Mutating a nanobody against a DUF4296 domain-containing protein

Our target is a DUF4296 domain-containing protein from Cytophagales: MKKLKLIIPIVIFLVSCGKNKLPEGILDEDKMVSVLIDIHIAEGLVSTLPINYDSSRTMYPMFENEVFRKHNVADSVFHRSLEYYLANPRIIDRIYARTIDSLNVIEKSGNTKETDDLPQ

Our starting binder is a nanobody of 120 residues: QWQLVESGGGLVQAGGSLRLSCTASGFTSGPLAMGWYRQTAGNEREWVALINYHGIILYADSVKGRFTISRDNAKNTVYLQMNSLKPEDTAVYYCTANVRDRGGGYIVYWGQGTPVTVSS

Folding the sequences together gives this model.
Amino acid sequence: MKKLKLIIPIVIFLVSCGKNKLPEGILDEDKMVSVLIDIHIAEGLVSTLPINYDSSRTMYPMFENEVFRKHNVADSVFHRSLEYYLANPRIIDRIYARTIDSLNVIEKSGNTKETDDLPQ
Amino acid sequence: QWQLVESGGGLVQAGGSLRLSCTASGFTSGPLAMGWYRQTAGNEREWVALINYHGIILYADSVKGRFTISRDNAKNTVYLQMNSLKPEDTAVYYCTANVRDRGGGYIVYWGQGTPVTVSS
Repeated sequence: MKKLKLIIPIVIFLVSCGKNKLPEGILDEDKMVSVLIDIHIAEGLVSTLPINYDSSRTMYPMFENEVFRKHNVADSVFHRSLEYYLANPRIIDRIYARTIDSLNVIEKSGNTKETDDLPQ
Repeated sequence: QWQLVESGGGLVQAGGSLRLSCTASGFTSGPLAMGWYRQTAGNEREWVALINYHGIILYADSVKGRFTISRDNAKNTVYLQMNSLKPEDTAVYYCTANVRDRGGGYIVYWGQGTPVTVSS
């Protein structure tokens, strides 16, 4: 005789349709880029200072803390967000490309030497 | 020919104030960070204050609360407002500019220095 098994696995999860695709506590891409620009500047600055190794080991965390404070971002939130984006090669590649492009724009806007157009 | 031109040094009584300024010119790539160092008779060069393009700031503990660094990105100029000066602030003050090179490394450039003497 017929055995009737009724399985009702109806959990309709609406995939978040659209607006906020990020997990709670993950910085959006724009914010990640803004923070990463200042992290890159801090790393470069400390690496070029004529200070001893012990001073450089303490100065970078101090600068990093000021970056997080300025952006109103907790250290842990930034590091979780970085881990999240590192797991997605397409997104992290875009974030890095945007970061480098912004550094290039800053550098071009601060260029004080005229090329070929004026004798200087 | 790049230049970093400092001004504003001099002789001042303890408790007084001075404002240093430094303008970067002739650079092919705009400075990502600027700052101030000082060198005393003991021959140790020490950082005083650093500021990145976006206004992220770091102060040495010895000057925190008395000195204020700022910059004007349009003019590639950095300022150091020095208040509540003490005899131990007597030094030659050097402006710095940190520039990112094409290879992703960083180069630090130095001014000639401006003497500051704080008399007791």

We number residues sequentially along each chain, without an antibody numbering scheme. The structures and binding effects we discuss are all computed estimates, and it would take experiments to confirm them.

The site is mostly helical. The target offers a nonpolar surface that includes I41, G44, L45, M59, M62 and F63, with L49 and P50 in a loop and charges at D38, E66 and K70. Another helical stretch presents L103, N104, I106 and E107, then runs out toward T112. The nanobody lays CDR1 along that stretch and CDR2 against target D38 and F63, while CDR3 spans from target T48 to E107. Framework residues cover target P50 and M59. In each round we mutate the best design so far and compare the result with it.

1. We begin with R100->L in CDR3, and its predicted effect on binding is strongly negative. The arginine forms a salt bridge with target E107 and a hydrogen bond with target N104. Leucine can supply neither, which probably matters, although the mutant cannot be placed reliably on the target for us to check. We keep the starting design.

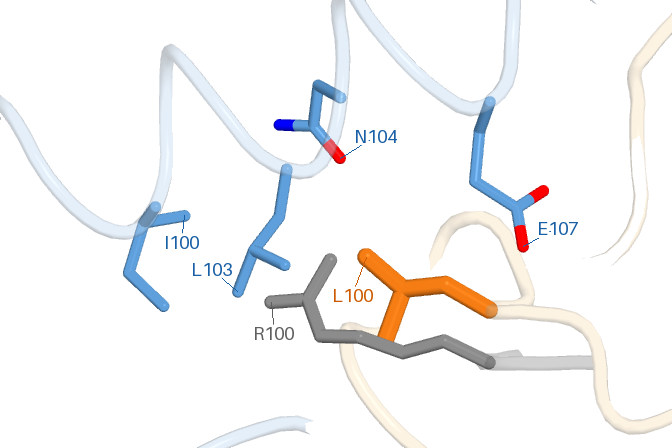
R100->L is shown with the old side chain in gray, the new one in orange, and target I100, L103, N104 and E107 in blue. Dashes in these pictures mark polar contacts in a single prediction; the text counts only contacts that most of the models share.

2. Against the target, the L58->V form is predicted to perform worse than the best design so far. This CDR2 leucine rests on target M59, M62 and F63. Valine, one carbon shorter, still reaches M62 and F63 but loses M59. Binder N52 picks up a contact with target F63, yet the nonpolar patch seems to prefer the longer side chain, and leucine stays.

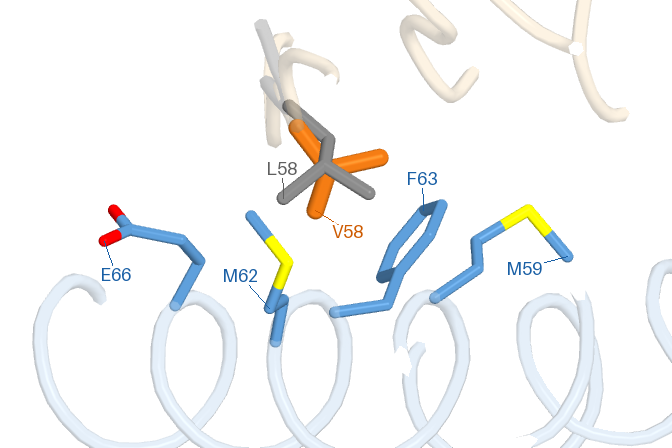
L58->V is shown beside target M59, M62, F63 and E66.

3. A33->D/I57->V, applied to this binder, yields a much looser predicted binder, with no dependable binding geometry. A33 in CDR1 sits against target L45, whereas I57 in CDR2 only grazes target E66. Pressing a carboxylate against a leucine is a plausible cause, since the charge would shed water without gaining a partner. But the mutations come together, so we cannot separate their effects, and both are dropped.

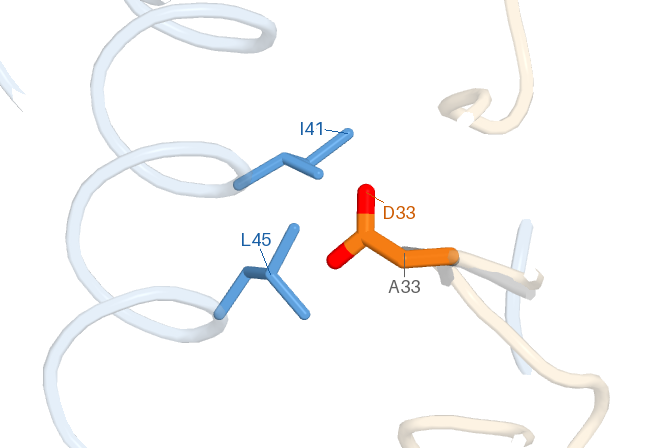
A33->D is shown with target I41 and L45.

4. The predicted effect of Y106->W on binding is positive. The CDR3 tyrosine donates a hydrogen bond to the backbone of target H40 and lies against target G44 and T48. Tryptophan gives up that bond and the T48 contact, and covers target H40, I41 and G44. A glycine leaves an open patch on a helix, and the broader ring may fill it well enough to outweigh the lost bond. We carry W106 forward.

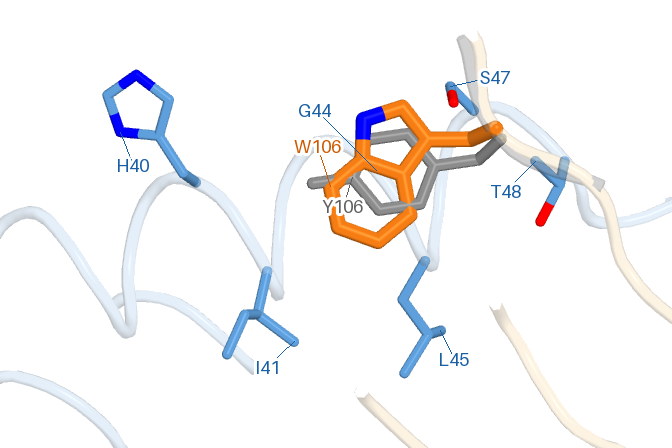
Y106->W is shown against target H40, I41, G44, L45 and T48.

5. The L32->F/W106->Y form is expected to perform far worse than the best design so far. L32 in CDR1 nestles among target I41, L103, I106 and E107, and the double mutant has no trustworthy placement. Notice that restoring tyrosine simply gives us the starting design with F32. Since the starting design does form a defined interface, we can infer that phenylalanine fits poorly, perhaps through its bulk. We retain L32 and W106.

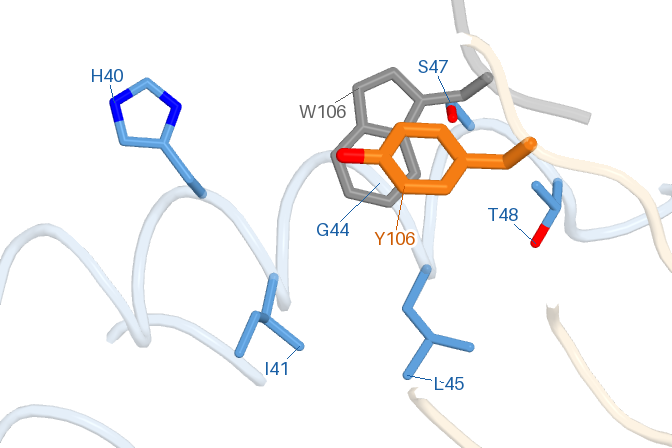
W106->Y is shown against target H40, I41, G44, L45 and T48.

6. I56->K yields a far looser binder in the prediction. This CDR2 isoleucine touches target D38, F63, E66, V67 and K70. The acids might seem to invite a lysine, but F63 and V67 are nonpolar and K70 is already positive. The mutant's position on the target is uncertain, so lost packing and charge repulsion remain our best guesses. Isoleucine stays.

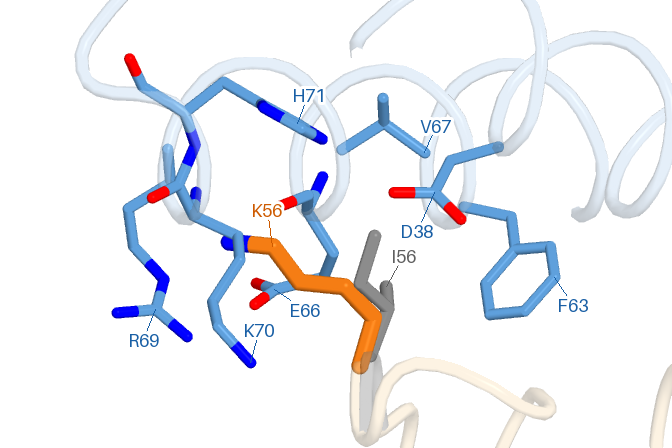
I56->K, laid onto the earlier design's pose, is shown among target D38, F63, E66, V67 and K70.

7. For V108->L, the computed effect on binding is positive. This CDR3 residue leans on target T48 both before and after the mutation. The longer leucine may fit more snugly, but the contacts alone do not explain the gain. L108 joins W106 in the best design so far.

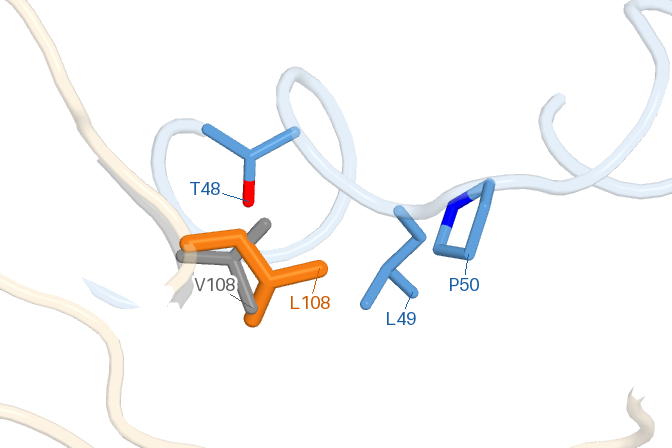
V108->L is shown next to target T48, L49 and P50.

8. Against the target, the L32->N form is modelled as worse than the best design so far. Asparagine keeps the contact with target I41 and finds a hydrogen bond to the backbone of target L103, but gives up leucine's packing against L103, I106 and E107. The nanobody shifts, and its G26 and F27 lose their backbone hydrogen bonds to target T112. A polar amide appears to be a poor exchange in this largely greasy pocket, so we keep leucine.

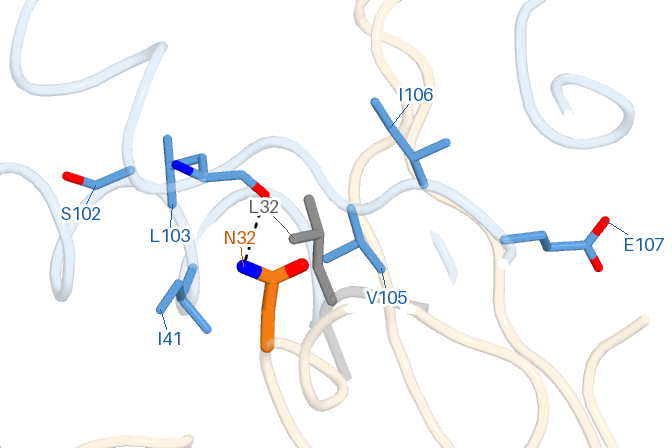
L32->N is shown among target I41, L103, I106 and E107.

9. N52->E yields a binder predicted to be about equivalent to the best design so far. The CDR2 asparagine hydrogen-bonds to target D38. Glutamate instead puts a negative charge near that aspartate, while gaining contact with target I41. Elsewhere, binder L50 reaches target L49, and binder Y53 loses its hydrogen bond to target S109. The gains and losses may roughly cancel, and N52 remains.

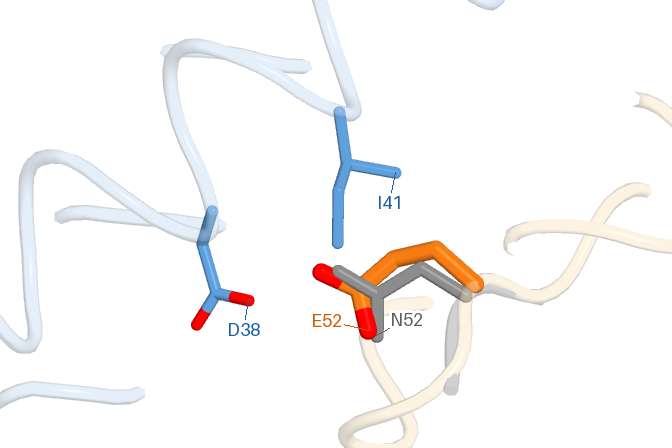
N52->E is shown with target D38 and I41.

10. We return to R100->L, now with W106 and L108 in place, and its predicted effect is strongly negative. In this background the arginine also lies against target L103, besides bonding to N104 and E107. This time we can inspect the mutant: leucine merely brushes target E107, and the backbone bonds from CDR1 to target T112 disappear. Binder S29 and L108 gain contacts, but these apparently cannot replace what arginine provides. We discard the mutation.

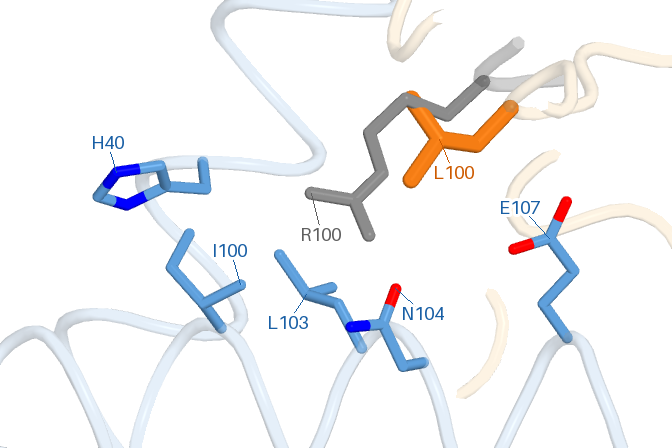
R100->L is shown with target H40, I100, L103, N104 and E107.

11. The R100->K form is predicted to perform worse than the best design so far. Lysine preserves the positive charge and still touches target E107, but the salt bridge, the hydrogen bond to target N104 and the contact with target L103 all go. Charge alone seems insufficient. Arginine's flat guanidinium group can engage neighbouring partners at once, which is harder for lysine's amine. R100 stays.

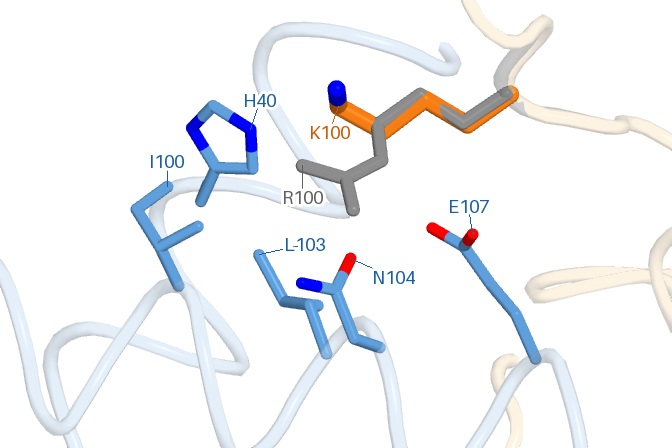
R100->K is shown with target H40, I100, L103, N104 and E107.

12. P31->R, applied to this binder, is expected to loosen binding greatly. The CDR1 proline has no consistent contact with the target, and the mutant settles into no reliable arrangement, so contacts offer no explanation. Proline restricts the backbone and may help position the neighbouring L32, or arginine may simply lack room. We keep proline.

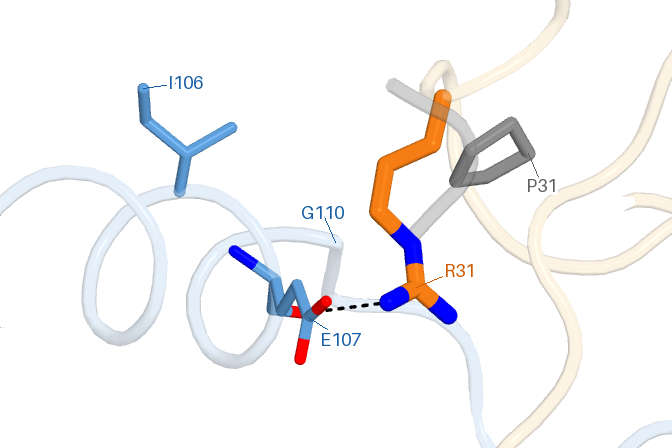
P31->R is shown near target I106, E107 and G110.

13. The modelled effect of R100->H on binding is strongly negative. Histidine touches target E107 and hydrogen-bonds to it, but lacks arginine's salt bridge and its contacts with target N104 and L103. Binder L32 also loses contact with L103. Histidine is short and mostly uncharged, which may explain why it, like leucine, costs more than lysine does. We stay with arginine.

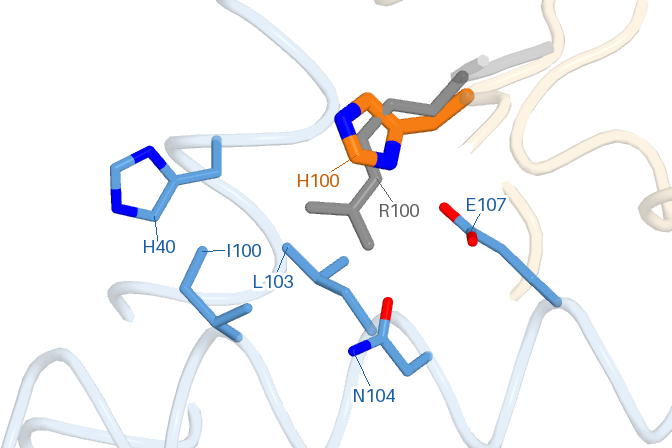
R100->H is shown with target H40, I100, L103, N104 and E107.

14. Against the target, the G26->N form is predicted to perform on a par with the best design so far. This CDR1 position bonds to target T112 through its backbone, and asparagine does so just as glycine does. Binder F27 adds a backbone hydrogen bond with target K113, without evident benefit. The side chain seems to matter little in this exchange, and G26 remains.

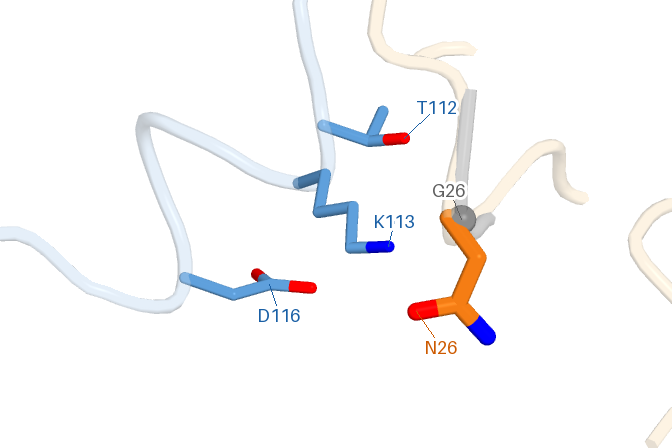
G26->N is shown beside target T112, K113 and D116.

15. G30->R/N98->L yields a tighter predicted binder. In CDR1, R30 keeps glycine's backbone hydrogen bond with target E107, and adds packing against it and a hydrogen bond to target S109. In CDR3, N98 touches target L45 and hydrogen-bonds to T48, whereas L98 lies across target G44, L45 and T48. Binder Y37 gains a bond to the backbone of target P50, while the CDR1 bonds to target T112 are lost. Fuller surface coverage at either position could account for the gain, and we cannot divide the credit. Both mutations go forward.

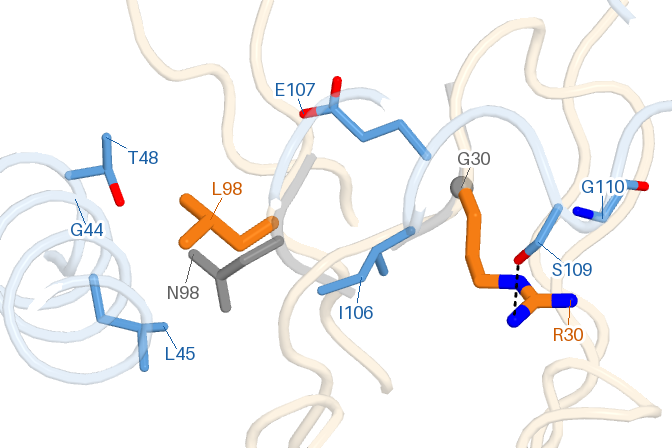
G30->R/N98->L is shown with target G44, L45, T48, I106, E107 and S109.

16. The computed effect of T28->S on binding is neutral. In the current design, this CDR1 threonine only skims target N111, and serine makes similarly faint contact with target T112. Removing a methyl group probably changes little at so loose an edge. We leave T28 in place.

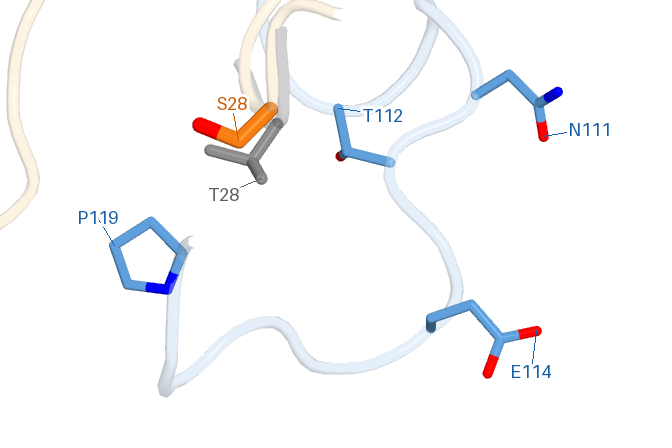
T28->S is shown near target N111, T112, E114 and P119.

17. The L32->I form is predicted to perform far worse than the best design so far. Isoleucine still meets target I41, L103 and I106, but loses E107, and binder R100 slips away from target L103. Branching closer to the backbone may disturb how these residues fit together, though such modest contact changes do not fully explain so large a drop. Leucine stays.

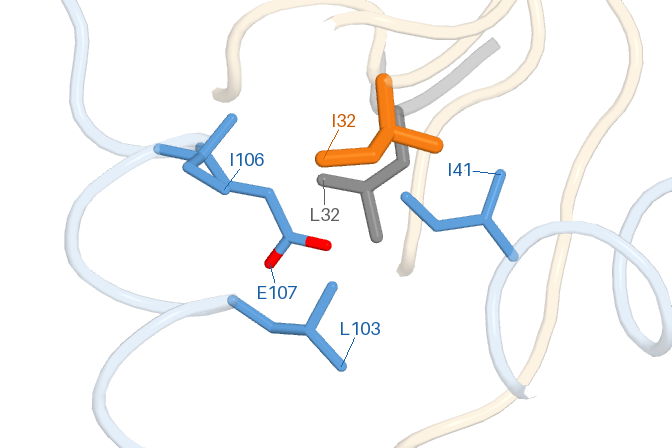
L32->I is shown among target I41, L103, I106 and E107.

The best design overall comes from round 15 and carries G30->R/N98->L/Y106->W/V108->L. It is predicted to bind far better than the starting nanobody, and its interface is modelled with confidence.

Here is its sequence: QWQLVESGGGLVQAGGSLRLSCTASGFTSRPLAMGWYRQTAGNEREWVALINYHGIILYADSVKGRFTISRDNAKNTVYLQMNSLKPEDTAVYYCTALVRDRGGGWILYWGQGTPVTVSS

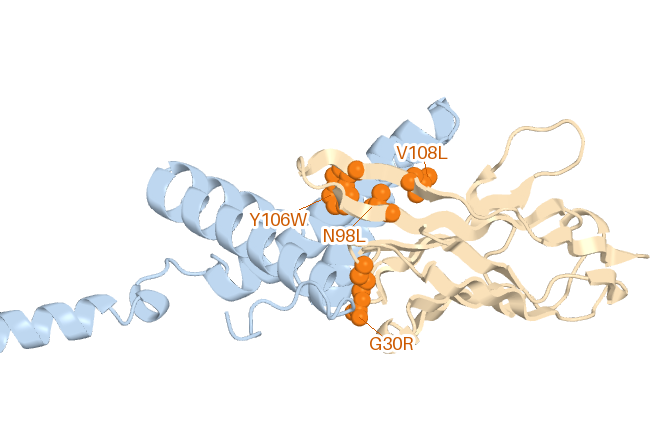
The whole final complex is shown with the target in pale blue, the binder in pale orange, and the side chains that differ from the start as orange spheres.

So what does this target want from a binder? Around target L103 and E107, the predictions favor arginine at binder position 100 and leucine at 32, with proline beside it at 31. Even the close substitutes, lysine at 100 and isoleucine at 32, fall short. Along target H40 to T48, they favor generous nonpolar side chains, namely tryptophan at binder 106 and leucine at 108. Binder L98 and R30 are supported as a pair. Around target F63, they favor isoleucine at binder 56 and leucine at 58.

The predictions argue against shortening binder 58, putting lysine at 56, or making 32 polar or aromatic, and they cast doubt on aspartate at 33, which we see only alongside another mutation. Binder positions 26, 28 and 52 accept the substitutions tried, without gain. Finally, the predictions do not favor keeping every hydrogen bond, since designs here can lose some and still improve as they cover the target's helices more fully.